Engineer: The target is a PaaI family thioesterase: MNDNEMMRRVAAGIQNQSFGKLLGLQVEEAEEGRVVISCQKRDDLLQQTGLLHGGVTGALCEAAAGYAGLTVLPEGSSVIGVEYKINFLRAITTDKAYAVAKVIKRGKQLLVMDVEAFNEGSDKVAAKMIFTGTPTQG

The starting antibody Fv, numbered sequentially along each chain, is: VH: EVQLQQSGAELVKPGSSVKISCKTSGDTDDYYYMNWVKQSHGKSLEWIGNINSFTGSTRYNQKFKGKATLTVDKSSSTAYIQLNSLTSEDSAVYYCARYELGTRLYLRGAMQYWGQGTTLTVSS VL: DIVMTQSPASLSASVGDTVTITCRASEFIKNYLTWYQQKQGGSPQLLVYAASRLADAVPSRFSGSGSGTQFSLKINRLQPEDFGTYYCQHYLSYPYAFGGGTKLEIK

Computed backbone of the complex, before any changes:
């Protein structure tokens, strides 16, 4: 792990957030400026045809973006979402979905993250998000 | 395209220090890790360490702690390695190798772009 | 530290042949493995990441496989430009480490 400490820090953040626990989010990779989060499909996360609900994909990507931002901020900081846009490009059909988020801009008042979601075992983009947030001290 | 241009060959005396530069040009992201790799006798590759361009944080292979110091100059897109207390065992080709952060799954740590190499000769 | 053991150290082959180079990790590295090609007089170039994913512009005659501790690079229908030295490298954790290399020579 690129710093077992960064992985531990992101994992602890997920476990301290009720919504992240509700969705069953797991950290797969964490490094300064980039995070990978996964979500395991469950019956209560599906839309009416048995695919992962797009809202869950959105939450997965948003969480990945927030934690990617956290990795380039001082300890004790957090990231508040300002806005995002997501496009759904392919259905999530596999039992596990991944979101990869990277920081693309750290300004004085704004963070911008690029996020892509994937089916397990695929390099084809299933969803694309641009996330804008602002750092806070706690 | 992305190119990494390293400073020229160095011939130096034992006990001295040298600073090798690696300048990135092309349409690149501001957020990357610059790795440094030593190649001895045109064959064996050793990872020296890397530096995060945004945070300035460094990681070193323990073999090179105290030998190498990695820095970046964000404004010029230039990374540096300084090698201290040089001996003949430091004679090698030194590469910079850039890991540009991306959204591809499992890309973390893969060195996508390499400099042309800088030959260091330490000779008494 | 994770040690990468690469074999063979050298290999002779003819244009049109298919060759396989192997790499073993001393510890479980999942799929965090790259393959690099270094032509004589040149720098290493990324061929494969994540054990099996081709880097941009790499011909499909290259393929990587494996996970855990055992990995292979296969080159089908060798071309003249494929001769050189191949290195595996793990990137699971620091320090990163390379295999000893496989020199692929024309027969």

Analyst: All structures and outcomes here are computed predictions, not measurements.

Engineer: What does heavy G102T do?

Analyst: Predicted affinity increases, and this variant becomes the template. The CDR-H3 residue keeps its backbone hydrogen bond to target R34. Heavy R108 gains a salt bridge to target D3, while heavy L101 stops packing against target R34. Threonine may help by restricting a loop that glycine leaves flexible.

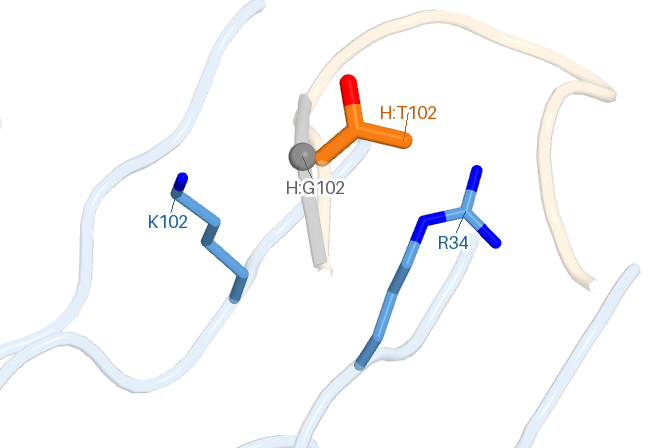
Heavy G102T is shown near target R34 and K102, with the old side chain gray, the new one orange and target residues blue. Here and below, any dashes link polar atoms that lie close in one sampled model; a bond that most other predictions lack is treated as absent in the text.

Engineer: What about heavy Y31K/L107S with light N31F?

Analyst: The modelled interface improves, so all three join the template. Heavy Y31 rests against target V103, whereas lysine lies against target K102 and hydrogen-bonds to the I104 backbone. Heavy Y106 gains a hydrogen bond to the target G121 backbone. Before and after, heavy 107 only grazes target R34 and light 31 has no lasting contact. No mutation can be credited alone.

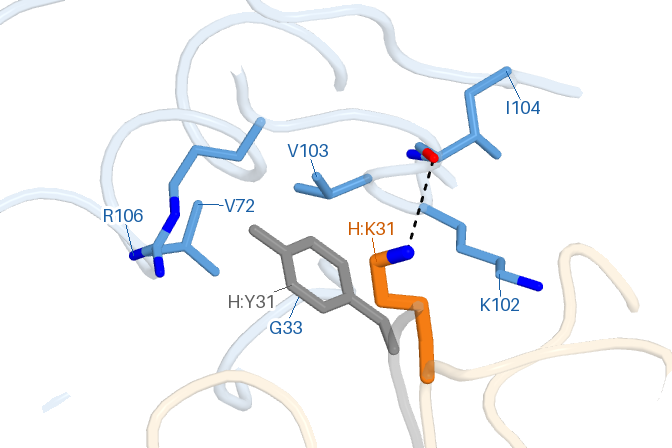
Heavy Y31K is shown with target K102, V103 and I104.

Engineer: And heavy N52R/Y106S with light Y94R?

Analyst: Predicted affinity decreases sharply, and the template stays. In the template, heavy N52 and Y106 hydrogen-bond to the backbones of target E32 and G121 respectively, and light Y94 touches target D3. The variant cannot be placed reliably, so disruption of those contacts is only an inference.

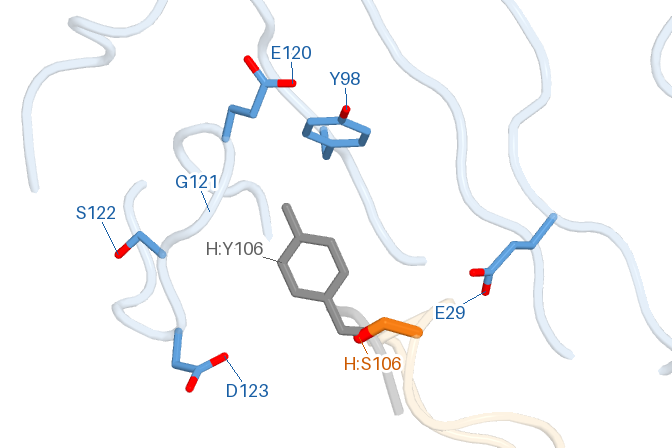
Heavy Y106S is overlaid on the template's pose near target E120, G121 and S122.

Engineer: How does heavy L105P/Q112D with light Y91A fare?

Analyst: Predicted affinity is essentially unchanged, so these are not adopted. Heavy L105 covers target Y98, V100 and F118; proline keeps F118 and trades the others for D123, perhaps an even exchange. Neither of the other positions steadily touches the target.

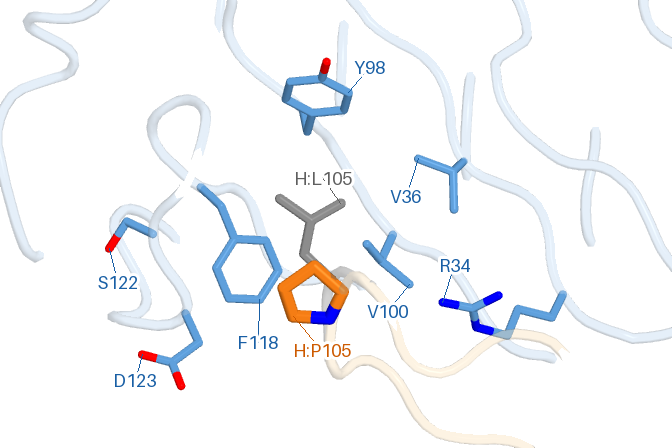
Heavy L105P is shown with target Y98, V100, F118 and D123.

Engineer: What happens with heavy F54K/R104M/L105Y?

Analyst: The modelled interface deteriorates greatly, and the variant is dropped. In the template, heavy F54 meets target V72, V103 and R106, the heavy R104 backbone bonds to target R34, and heavy L105 covers the patch around target V100. Disturbed hydrophobic packing is plausible, but there is no dependable pose to confirm it.

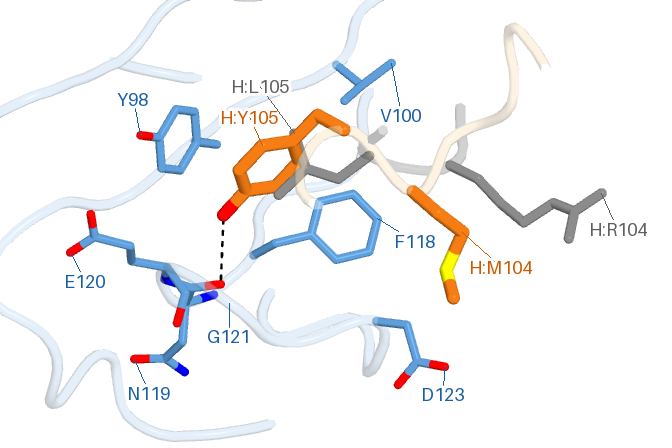
Heavy R104M/L105Y is shown near target Y98, V100 and F118.

Engineer: And heavy L101E alone?

Analyst: Predicted affinity decreases steeply, so leucine stays. It nestles against target G33, R34 and K102, and its backbone hydrogen-bonds to K102. Glutamate yields no trustworthy pose. Despite the basic neighbours, this spot probably needs nonpolar packing, and burying a charge would be costly.

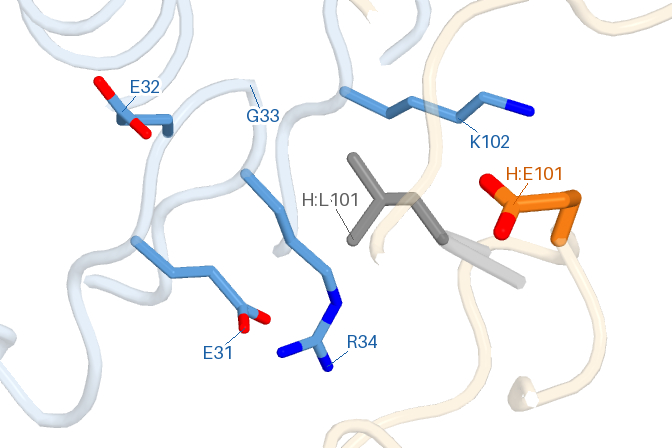
Heavy L101E is overlaid on the template's pose beside target G33, R34 and K102.

Engineer: What about heavy Y106R/R108N with light Y94D?

Analyst: The modelled interface deteriorates, leaving the template in place. Heavy 106 loses its hold on target G121. Heavy 108 exchanges its salt bridge to target D3 for hydrogen bonds to M1 and E31, and light 94 shifts from target D3 to M1. Light R53 also releases target G121. The new contacts apparently fail to cover the losses.

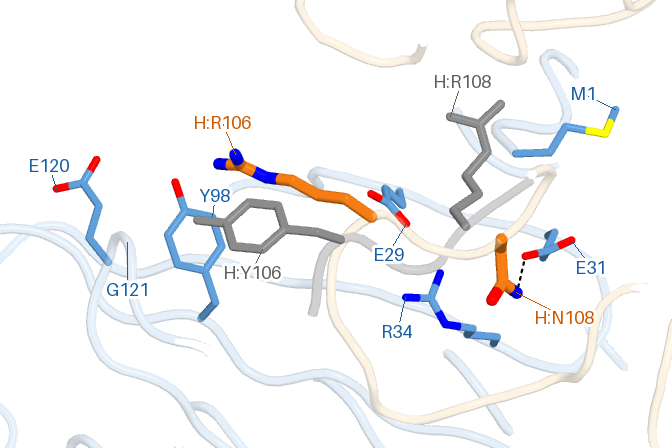
Heavy Y106R/R108N is shown with target M1, E31, R34 and G121.

Engineer: What does heavy R59K do?

Analyst: Predicted affinity holds about level, and the template keeps arginine. Its salt bridge to target E32 disappears with lysine, which finds no stable partner. That bridge therefore seems dispensable, perhaps because other heavy residues also hold E32.

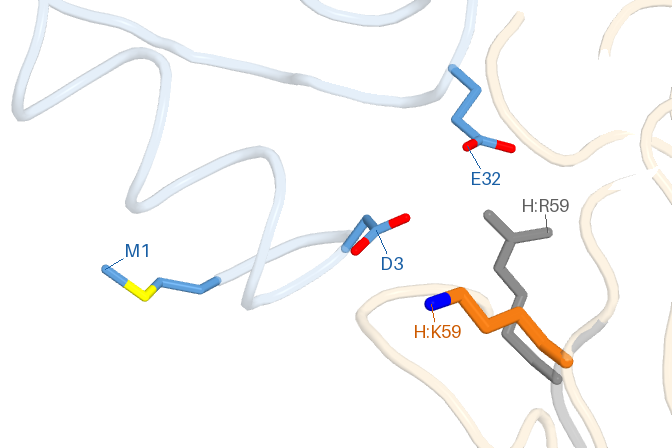
Heavy R59K is shown with target M1, D3 and E32.

Engineer: And heavy L105P with light Y91A/Y96R?

Analyst: The modelled interface improves, making this the template. Heavy P105 again packs against target F118 and D123, giving up Y98 and V100. Neither light position has a persistent target contact before or after, so the contacts do not explain the gain. The earlier proline variant lacks light Y96R but also carries heavy Q112D, so the arginine's effect is not isolated.

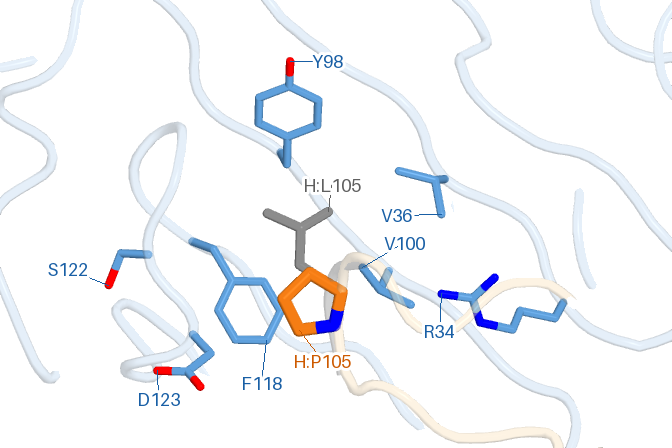
Heavy L105P is shown beside target V100, F118 and D123.

Engineer: How about heavy F54R/Y99R with light S93D?

Analyst: A large decrease in predicted affinity rules it out. Heavy 54 loses its packing against target V72. Heavy Y99 packs against and hydrogen-bonds to target E31; arginine forms a salt bridge there but approaches the positive target R34. Light D93 gains a hydrogen bond to target N4, while heavy D29 loses its bridge to target K102. Repulsion and lost contacts may outweigh the additions.

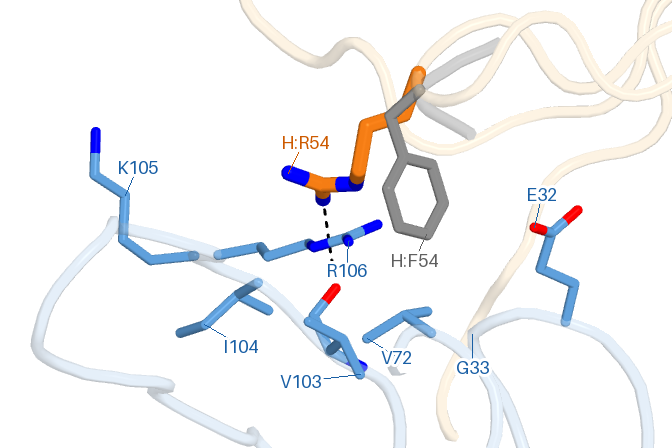
Heavy F54R is shown with target V72 and R106.

Engineer: What comes of heavy D29Y/K31T with light Y32F?

Analyst: Predicted affinity decreases, and none is kept. Each removes a polar link: the heavy D29 salt bridge to target K102, the heavy K31 hydrogen bond to the target I104 backbone, and the light Y32 hydrogen bond to target E29. Phenylalanine still packs there but lacks the hydroxyl. Any of these losses could contribute.

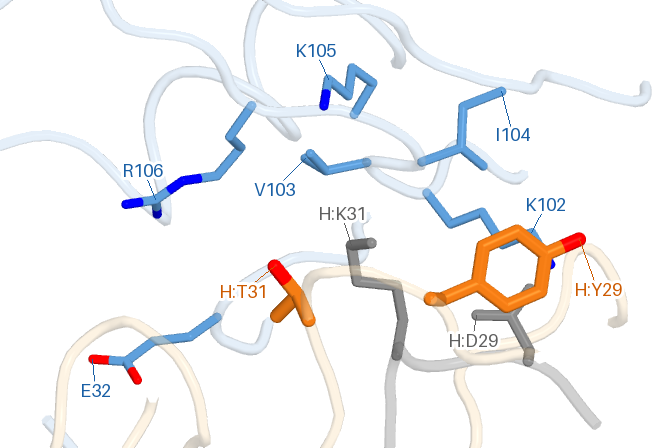
Heavy D29Y/K31T is shown with target E32, K102 and I104.

Engineer: And heavy K31Y/T103D/S107F?

Analyst: The modelled interface deteriorates severely, so the template stands. Heavy T103 fits against target V100, K102, D114 and E116, hydrogen-bonding to E116. Aspartate puts negative charge beside both acids, a likely penalty. However, heavy 31 also loses its bond to target I104, and heavy Y106 leaves target G121. Heavy 107 still only brushes target R34.

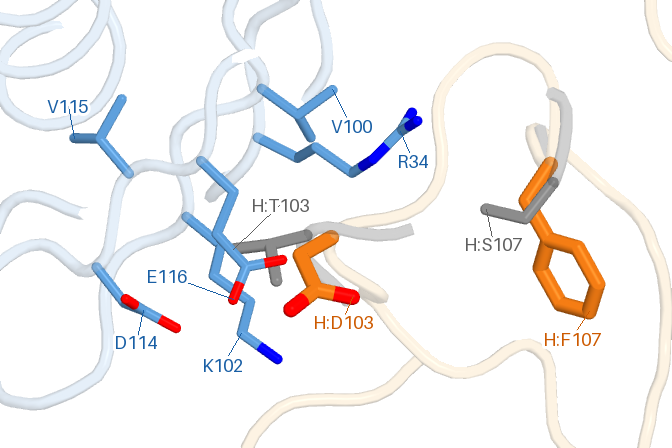
Heavy T103D/S107F is shown with target R34, D114 and E116.

Engineer: What does light E27D do?

Analyst: The modelled interface is about the same, and glutamate remains. Neither acid makes sustained contact with the target, which probably explains the indifference.

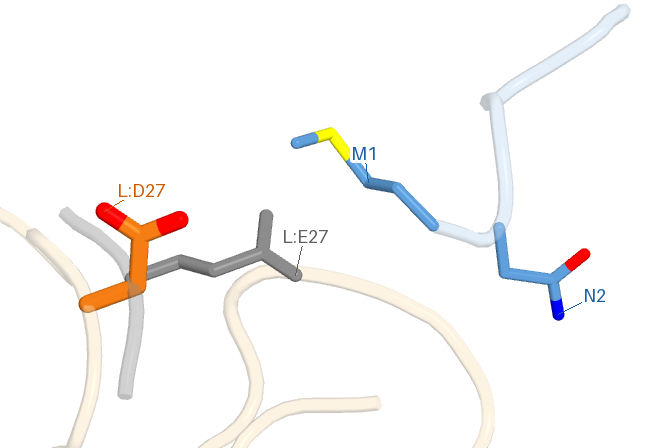
Light E27D is shown with target M1 and N2.

Engineer: How does heavy T103N/R104K/S107Y fare?

Analyst: Predicted affinity decreases, and the template is retained. Heavy N103 bonds to the backbones of target V100 and D114 but loses threonine's hydrogen bond to E116. Heavy 104 keeps its backbone bond to target R34, which heavy 107 still skims. Threonine may fit better, though the accompanying mutations prevent certainty.

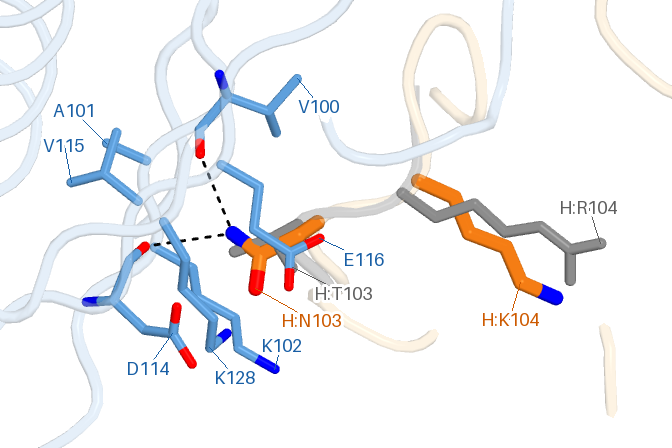
Heavy T103N/R104K is shown with target V100, D114 and E116.

Engineer: Which design is best overall?

Analyst: The template carrying heavy Y31K/G102T/L105P/L107S and light N31F/Y91A/Y96R has a confidently modelled interface and far higher predicted affinity than the start: VH: EVQLQQSGAELVKPGSSVKISCKTSGDTDDKYYMNWVKQSHGKSLEWIGNINSFTGSTRYNQKFKGKATLTVDKSSSTAYIQLNSLTSEDSAVYYCARYELTTRPYSRGAMQYWGQGTTLTVSS VL: DIVMTQSPASLSASVGDTVTITCRASEFIKFYLTWYQQKQGGSPQLLVYAASRLADAVPSRFSGSGSGTQFSLKINRLQPEDFGTYYCQHALSYPRAFGGGTKLEIK

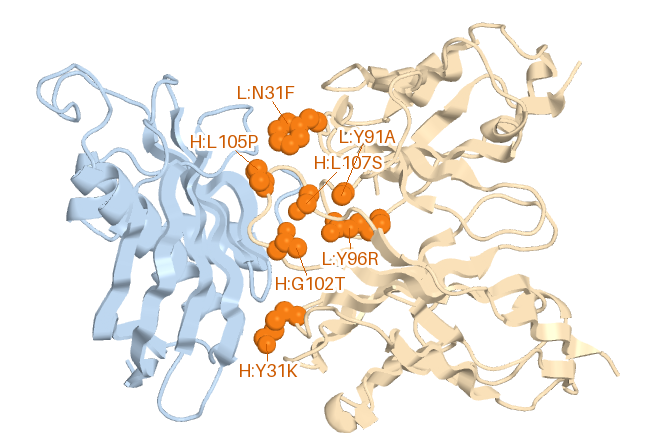
The final complex shows the target pale blue, the binder pale orange and the mutated side chains as orange spheres.

Engineer: What does this target want from a binder?

Analyst: The predictions favor a CDR-H3 fitted against target R34 and K102, with nonpolar leucine at heavy 101 and threonine over glycine at heavy 102. Single mutations support both choices.

Combined variants suggest a small, neutral hydroxyl at heavy 103 for target E116, an aromatic at heavy 54 for target V72, and tyrosines at heavy 99, heavy 106 and light 32 for target E31, G121 and E29 respectively. They also support an acid at heavy 29 facing target K102 and lysine at heavy 31 reaching target I104. Polar heavy Y33, N52, T55 and S57 hold target E32, and heavy 105 accommodates leucine or proline.

The predictions argue against acids at heavy 101 or 103, and against trading contacting aromatics for positive charges merely because much of this site is acidic.